Interviewer: What are the starting design and its target, and how do they sit together?

The target is ribosome-binding factor A from an unclassified Chloroflexota bacterium: MPSVARALRLAERIRQEIADLMLRDLADPRFQGLSVTDVRVDREFAFADVYVSAVEANEDRREEMLKALEGARGHVRHELAARIPLRTFPQVRFHWDPTPERAERLESLIDQLKDAGQGTRPAEKNG

The binder is an antibody Fv: VH: EVQLVESGGGLVQPGGSLRLSCAASGFTIRYYFMHWVRQAPGKGLEWVAYIYAYSGDTSYADSVKGRFTISADTSKNTAYLQMNSLRAEDTAVYYCARSNGPYSEDLGYWGQGTLVTVSS VL: DIQMTQSPSSLSASVGDRVTITCRASQSIGNNLAWYQQKPGKAPKLLIYSASSLQSGVPSRFSGSRSGTDFTLTISSLQPEDFATYYCQQFSFETDYYTFGQGTKVEIK

Co-folded model of the target and the binder:
């Protein structure tokens, strides 16, 4: 049975490995200022949805960054698969993070994940 | 400070049952992977089970599958291990452990352990 | 099932020695390996996670590395408090399962 726990754990590990790739291996100037804000993985491990943002990005800059990420999609998936062994590694998809509603979306998606089979991280409780 | 306190260990006959408790403080168990790991006298570590209380998902070692049940009561911030059909080879110190972070694969925090002895 | 073969099973060393302990995985586990230290009568303590990342509060004389399916824990200069048993531990995303190595006892020479 696919599990929410497995999807959430894999999503967090992919988020960590992509952050490391951007720091060390993807030194493309088009990625400067880009950060990964969330990763979601479905319970069947078919897709890894990667959400990104940048502090100073206007609309043209955002489009440029996404186009560059889409061009790098195959390389990113290849590098992730080498770091995280699975029989079949998920397909990677990039999205711009809709920052103003992120917290509400995460709680709602965790509840939906139990019914729909896509994993996402619960918000960490900070004191 | 994160603290895990196991209880419920003791002497039990083969075929008997026992329930271990892991009372947690300093964090909310709902969002962490809670584990049981055991160590037979003079032997190495053996992972037993985990629960992710938020989703209710569990995983078990083959050696205990069908006999042991891990559960959590988030209102009491406590994890449990129900052990049924106990065998002599289940004799061990049972540790409760928490993942290092909410989704980590490693075991960053451990309790003191509780001894379970299964003998006639 | 993924088997973890830890070696040596024991070793004797003196304070100040460089100590190396290895674990070999029976198949690729990526960086999904942790190292633990356990002293008699005590719970294990996490030293290294994700093959090479040092846990907070662990002395820098401890380090971990990976070459393929071979993982190494190194203590660069052994201290009196380092005499203990060391375990590696893997996790598999595929099976959702944990396995420990058999342990390596580090004894005073």
């Amino acid at each position: 049975m696919p599990s929410v726990a497995r999807a959430l754990r894999l999503a967090e590990r992919i988020r960590q490995e992509i952050a490391d790739l951007m720091l060390r291996d993807l030194a493309d100037p088009r990625f400067q200022g880009l950060s990964v804000t969330d990763v979601r993985v479905d319970r069947e491990f078919a897709f890894a949805d990667v959400y990104v943002s940048a502090v100073e990005a206007n609309e043209d800059r955002r489009e440029e960054m996404l186009k560059a990420l889409e061009g790098a999609r195959g390389h990113v998936r290849h590098e992730l698969a080498a770091r995280i062994p699975l029989r079949t590694f998920p397909q990677v998809r990039f999205h711009w993070d809709p920052t103003p509603e992120r917290a509400e979306r995460l709680e709602s998606l965790i509840d939906q994940l139990k019914d729909a089979g896509q994993g996402t991280r619960p918000a960490e409780k900070n004191g | 400070e994160v603290q895990l306190v196991e209880s419920g260990g003791g002497l039990v006959q083969p075929g008997g049952s026992l329930r271990l408790s892991c009372a947690a403080s300093g964090f909310t168990i709902r969002y962490y992977f809670m584990h049981w790991v055991r160590q037979a006298p003079g032997k190495g570590l053996e992972w037993v089970a985990y629960i992710y209380a938020y989703s209710g998902d569990t995983s078990y070692a083959d050696s205990v599958k069908g006999r042991f049940t891990i559960s959590a009561d988030t209102s009491k911030n406590t994890a449990y291990l129900q052990m049924n059909s106990l065998r002599a080879e289940d004799t061990a110190v049972y540790y409760c452990a928490r993942s290092n972070g909410p989704y980590s694969e490693d075991l960053g925090y451990w309790g003191q352990g509780t001894l379970v002895t299964v003998s006639s | 099932d993924i088997q973890m073969t830890q070696s040596p099973s024991s070793l004797s060393a003196s304070v100040g020695d460089r100590v190396t302990i290895t674990c070999r995985a029976s198949q690729s586990i990526g960086n999904n390996l942790a190292w633990y230290q356990q002293k008699p009568g005590k719970a294990p303590k996490l030293l290294i996670y994700s093959a090479s990342s040092l846990q907070s509060g662990v002395p820098s004389r401890f380090s971990g590395s990976r070459s393929g399916t071979d993982f190494t824990l190194t203590i660069s200069s052994l201290q009196p408090e380092d005499f203990a048993t060391y375990y590696c531990q893997q996790f598999s995303f595929e099976t959702d399962y944990y396995t420990f190595g058999q342990g390596t006892k580090v004894e005073i020479k």

Designer: All structures and binding outcomes here are computed, not measured. Numbering is sequential along each chain. The antibody sits on the target's arginine-rich N-terminal helix. Heavy Asp57 hydrogen-bonds to the backbone of target Val4 and Ala5, heavy Phe33 and light Phe91 and Phe93 surround target Arg9, and heavy Glu105 forms a salt bridge with target Arg13.

Interviewer: What does light Asn31→Thr/Asn32→Thr do in CDR-L1?

Designer: It ranks higher and becomes the working design. Light Asn31 only grazes the target, whereas Thr31 hydrogen-bonds to target Arg13 and Glu17 and, backbone to backbone, to Arg83. Light position 32 loses its bond to target Arg13. Threonine's short, hydroxyl-bearing side chain may suit this polar patch, though neither change is isolated.

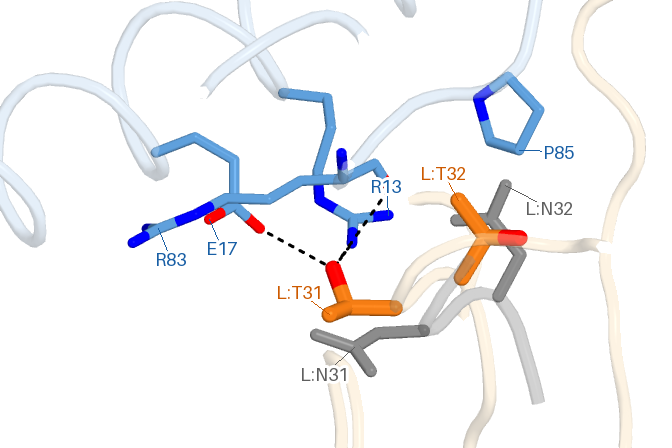
Light Asn31→Thr/Asn32→Thr beside target Arg13, Glu17 and Arg83, with old side chains gray, new ones orange and target residues blue. Each close-up shows one of several predicted models, with close polar atoms joined by dashes; the text goes by what most predictions agree on, which may be fewer bonds.

Interviewer: And heavy Tyr31→Leu with light Asp96→Ser?

Designer: The pair is predicted to be tolerated, leaving the working design unchanged. Heavy position 31 loses a faint contact with target Glu107, and light position 96 loosens against target Arg6. Neither contact seems essential.

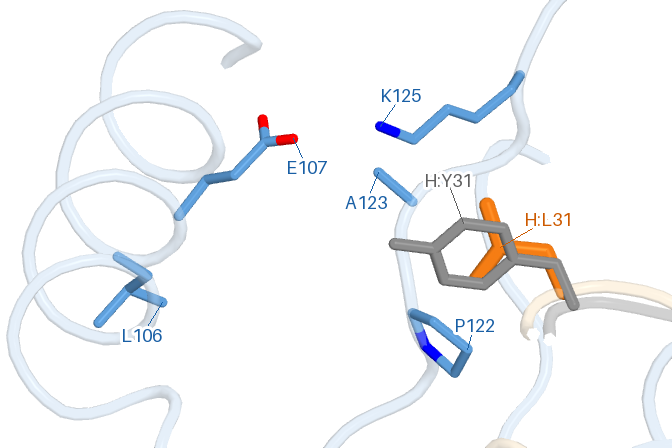
Heavy Tyr31→Leu near target Leu106, Glu107 and Pro122.

Interviewer: What about heavy Phe33→Asp in CDR-H1?

Designer: It ranks far lower. The ring lies against target Ala5 and Arg9, and with aspartate no reliable complex emerges. An acid might seem a natural partner for arginine, but it presumably cannot replace that broad nonpolar surface.

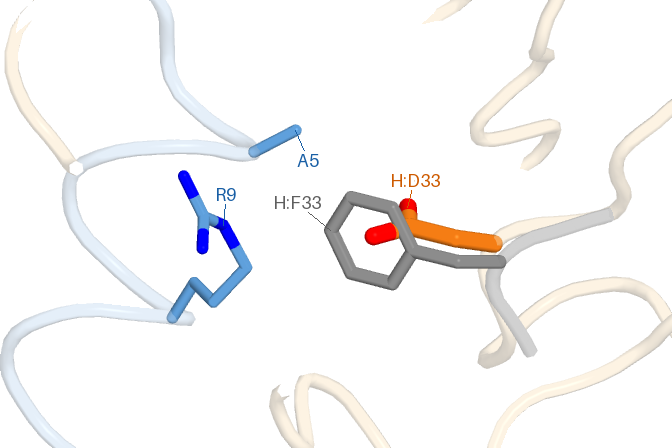
Heavy Phe33→Asp with target Ala5 and Arg9.

Interviewer: How does heavy Tyr54→Asp fare in CDR-H2?

Designer: It ranks about the same and is not kept. Tyrosine meets target Glu107, Ile110 and Lys114, while aspartate makes no lasting contact. This C-terminal stretch of the target apparently contributes little.

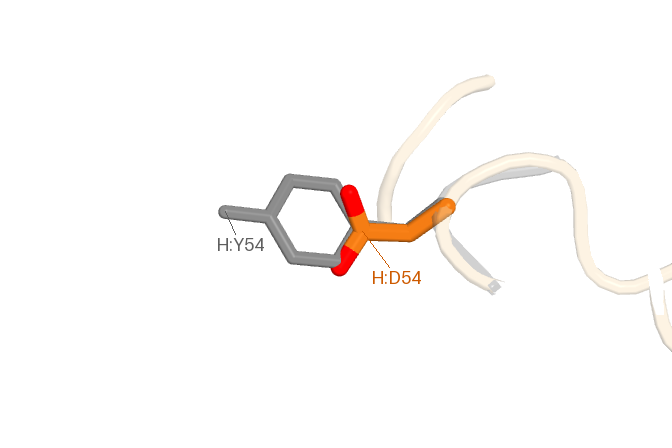
Heavy Tyr54→Asp, with the old binder laid onto the new pose and no target residue near enough to draw.

Interviewer: And heavy Tyr31→Gln with light Gly30→Tyr?

Designer: That variant is strongly disfavored by the calculation. Heavy Gln31 loses the faint contact with target Glu107. Light Gly30 skims target Ala82, Arg83 and Pro85, whereas tyrosine rests against Arg83, and the pose shifts. Either change could be responsible.

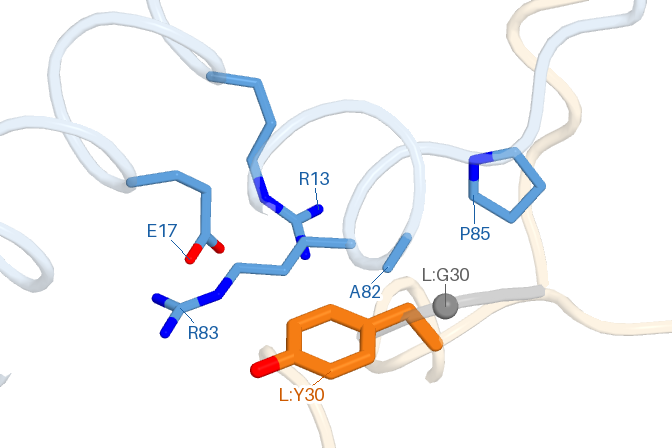
Light Gly30→Tyr near target Ala82, Arg83 and Pro85.

Interviewer: What happens with heavy Tyr52→Met/Ser55→Val/Tyr103→Gly?

Designer: It is a poorer predicted binder. Heavy Val55 keeps the contact with target Val4, but Met52 only brushes target Ala5 and Leu8, and Gly103 gives up the ring's packing against target Leu8 and Glu12. Heavy Asp57 also loses its bonds to the target backbone. The hold on the helix appears to loosen in several places.

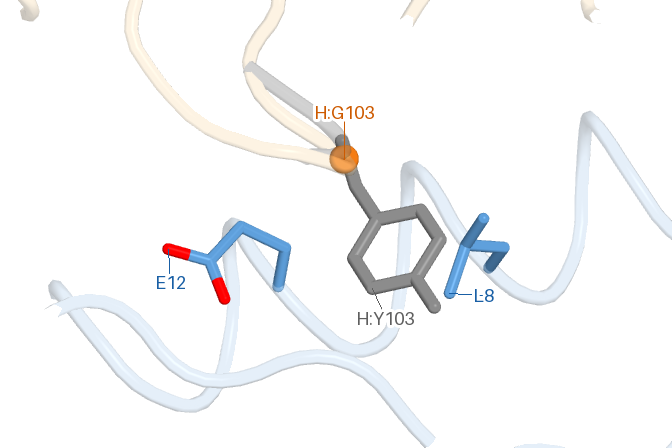
Heavy Tyr103→Gly beside target Leu8 and Glu12, with the old binder laid onto the new pose.

Interviewer: And light Gly30→Tyr alone?

Designer: It ranks lower, though less severely than when paired with heavy Tyr31→Gln. The ring gains packing with target Arg83 and Pro85, but heavy Glu105 slips off target Arg9. Perhaps the bulk displaces the antibody, or the loop needs glycine's flexibility.

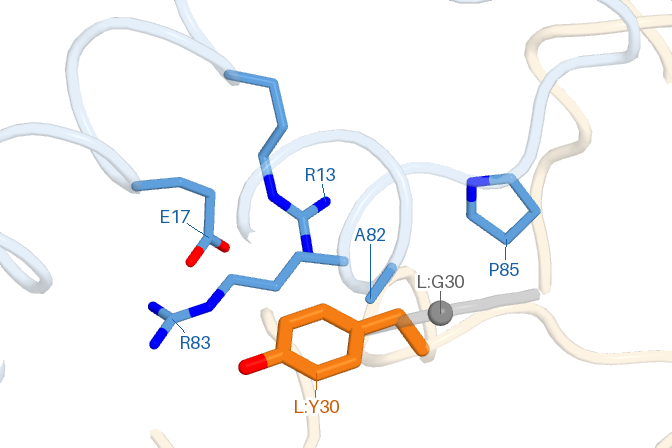
Light Gly30→Tyr with target Ala82, Arg83 and Pro85.

Interviewer: What does heavy Phe33→Leu do?

Designer: It is predicted to be very damaging. Leucine still meets target Arg9 but loses Ala5. Together with the aspartate result, this suggests that being hydrophobic is not enough, and that the flat ring's shape and reach matter.

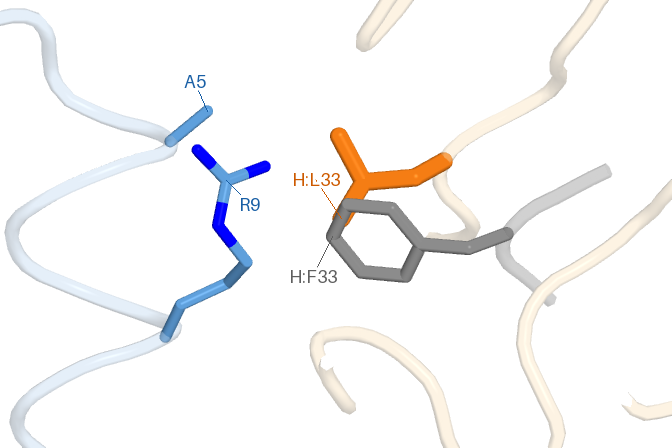
Heavy Phe33→Leu with target Ala5 and Arg9.

Interviewer: How about heavy Thr28→Ile/Tyr52→Phe/Ser104→Ala?

Designer: The trio is predicted to be advantageous and is carried forward. Heavy Ile28 gains contact with target Ala116, Phe52 keeps target Ala5 and Leu8, and Ala104 loses a backbone hydrogen bond to target Arg9. Light Asp96 forms a salt bridge with that arginine. Each change removes a hydroxyl, but none can be credited individually.

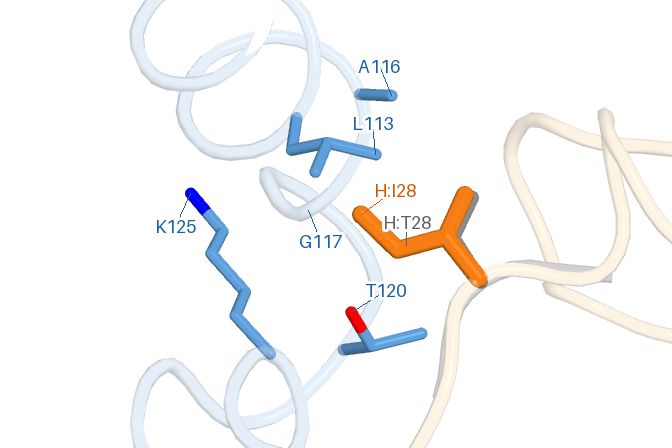
Heavy Thr28→Ile near target Leu113, Ala116 and Gly117, with the old binder laid onto the new pose.

Interviewer: And heavy Phe33→Ser/Tyr54→Phe with light Glu94→Gln?

Designer: The ranking falls sharply. Heavy Ser33 trades ring packing for a hydrogen bond to target Arg9, while heavy position 54 has no lasting contact either way. Light Gln94 keeps its backbone-mediated bonds but loses the salt bridge to target Arg87. Earlier results make losing heavy Phe33 the likeliest cause.

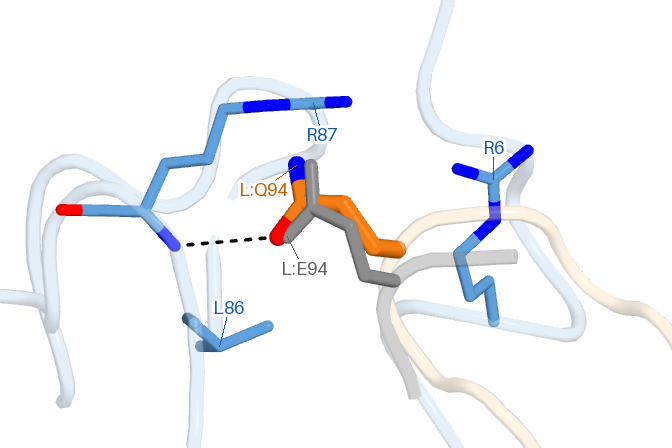
Light Glu94→Gln with target Arg6, Leu86 and Arg87.

Interviewer: What about light Ser50→Thr/Asp96→Asn/Tyr98→Trp?

Designer: The calculation is indifferent, so the working design stays. Light Thr50 sits closer against target Arg13. At target Arg9, light Asn96 replaces a salt bridge with a hydrogen bond, and Trp98 replaces a hydrogen bond with packing. The arginine seems to accept different partners on this side.

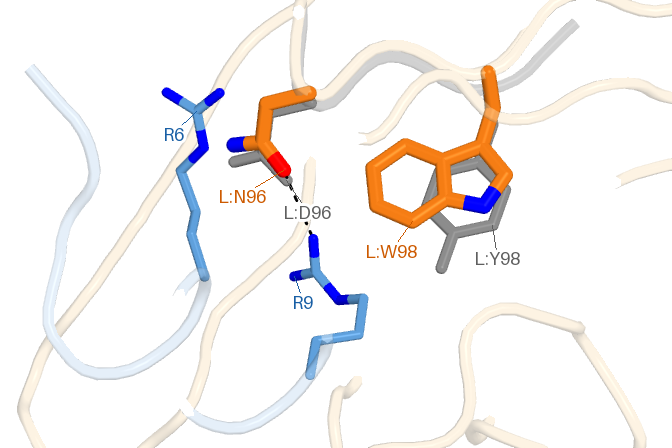
Light Asp96→Asn/Tyr98→Trp with target Arg6 and Arg9.

Interviewer: And heavy Phe52→Leu?

Designer: It is a better predicted binder and becomes the working design. Leucine keeps target Ala5 and releases Leu8, which heavy Tyr54 now covers, while light Glu94 gains target Leu86. A smaller hydrophobic side chain may let the antibody settle more comfortably against the helix.

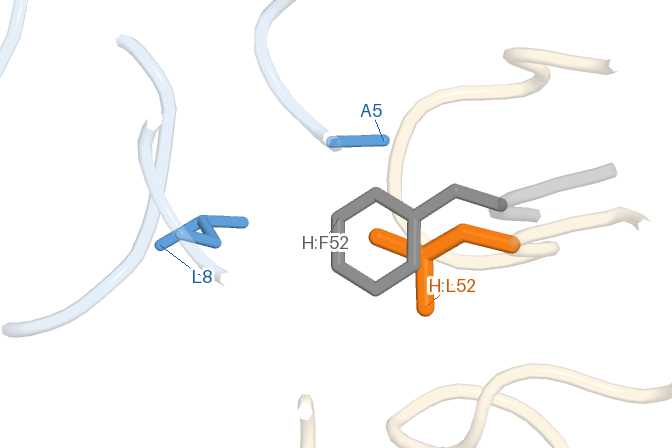
Heavy Phe52→Leu with target Ala5 and Leu8.

Interviewer: How does heavy Asp57→Glu/Tyr103→Gln with light Glu94→Asp fare?

Designer: It is heavily disfavored. Heavy Glu57 keeps the bonds to the target backbone, and Gln103 still meets target Leu8. Light Asp94, one carbon shorter than before, loses its hydrogen bonds to target Arg6 and Arg87. That may contribute, but the changes cannot be separated.

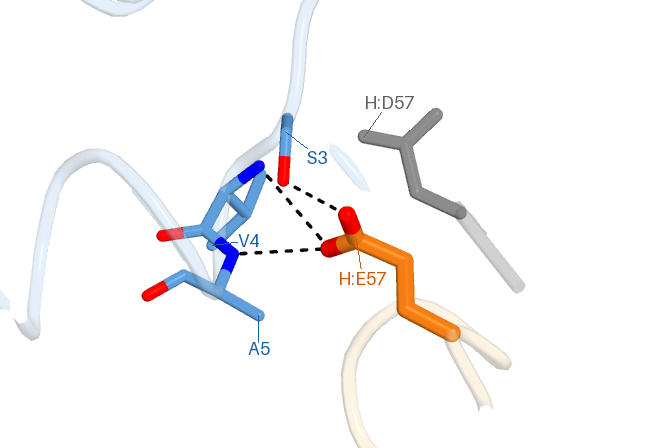
Heavy Asp57→Glu with target Ser3, Val4 and Ala5.

Interviewer: What does heavy Leu52→Glu do?

Designer: It ranks much lower. Glutamate reaches both target Ala5 and Leu8, while heavy Tyr54 loses Leu8. Placing a charge against these nonpolar residues probably costs water interactions that nothing there repays.

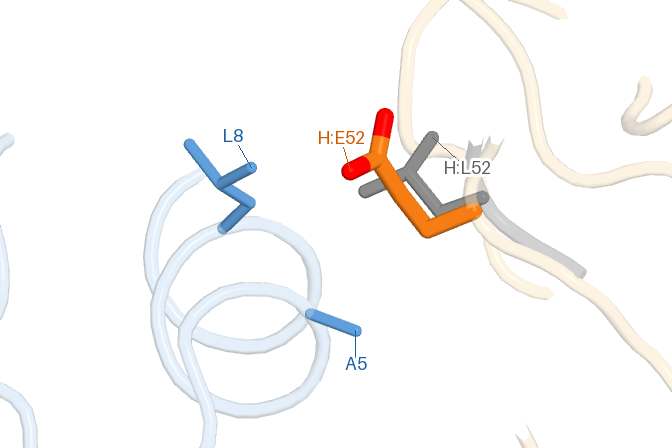
Heavy Leu52→Glu with target Ala5 and Leu8.

Interviewer: And heavy Asp57→Glu/Tyr103→Pro?

Designer: This is a much poorer predicted binder. Heavy Glu57 retains the bonds to the target backbone and adds one to target Ser3, while Pro103 meets target Leu8 and Glu12. The contacts do not explain the drop, though proline might distort CDR-H3.

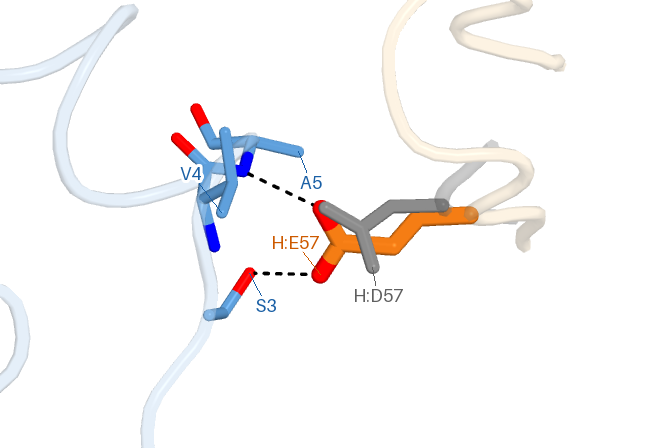
Heavy Asp57→Glu beside target Ser3, Val4 and Ala5.

Interviewer: What about heavy Tyr103→Gln with light Thr31→Asn/Ser53→Thr?

Designer: The combination is predicted to be highly damaging. Heavy Gln103 still meets target Leu8, and light position 53 stays out of contact. Light Asn31 keeps the backbone-to-backbone bond with target Arg83 but loses a second bond there and the one to target Arg13. Losing the threonine, the aromatic ring or both could be the cause.

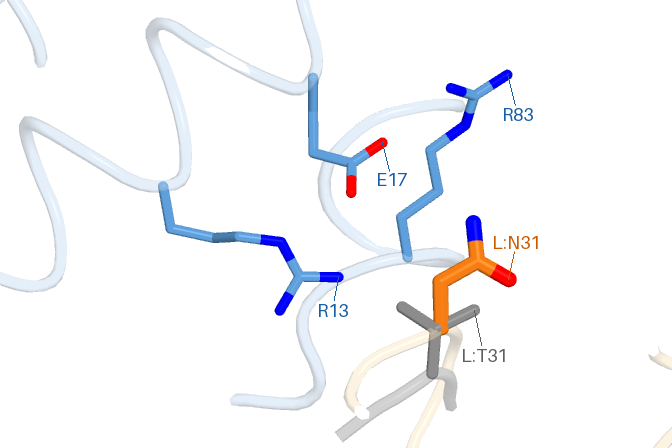
Light Thr31→Asn with target Arg13, Glu17 and Arg83.

Interviewer: Which design comes out best overall?

Designer: The one carrying heavy Thr28→Ile/Tyr52→Leu/Ser104→Ala and light Asn31→Thr/Asn32→Thr. It ranks far higher than the start, with a confidently predicted interface.

Its sequence is: VH: EVQLVESGGGLVQPGGSLRLSCAASGFIIRYYFMHWVRQAPGKGLEWVAYILAYSGDTSYADSVKGRFTISADTSKNTAYLQMNSLRAEDTAVYYCARSNGPYAEDLGYWGQGTLVTVSS VL: DIQMTQSPSSLSASVGDRVTITCRASQSIGTTLAWYQQKPGKAPKLLIYSASSLQSGVPSRFSGSRSGTDFTLTISSLQPEDFATYYCQQFSFETDYYTFGQGTKVEIK

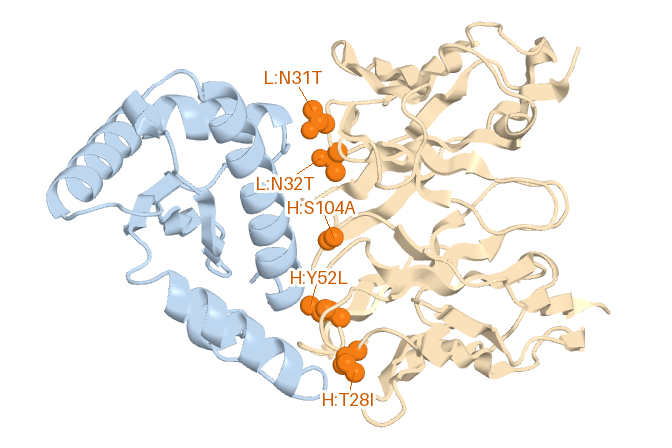
The whole final complex, with the target pale blue, the binder pale orange and side chains that differ from the start as orange spheres.

Interviewer: So what does this target want from a binder?

Designer: The predictions favor nonpolar cover on the N-terminal helix, with polar partners around it. The clearest preferences are phenylalanine at heavy 33, over target Ala5 and Arg9, and a compact hydrophobic leucine at heavy 52, beside Ala5. Light Phe91 and Phe93 and the salt bridge from heavy Glu105 to target Arg13 also carry the interface, though they are never varied.

Evidence from combined changes supports tyrosine at heavy 103 against target Leu8, aspartate at heavy 57 at the helix's start, threonines at light 31 and 32 by target Arg13, and glutamate at light 94 reaching the backbone of target Arg87. Light 96 and 98 look more forgiving.

The predictions argue against removing the ring at heavy 33, putting an acid at heavy 52 or replacing light Gly30 with a bulky ring. Although the site is rich in arginine, they favor keeping nonpolar packing over trading it for negative charge.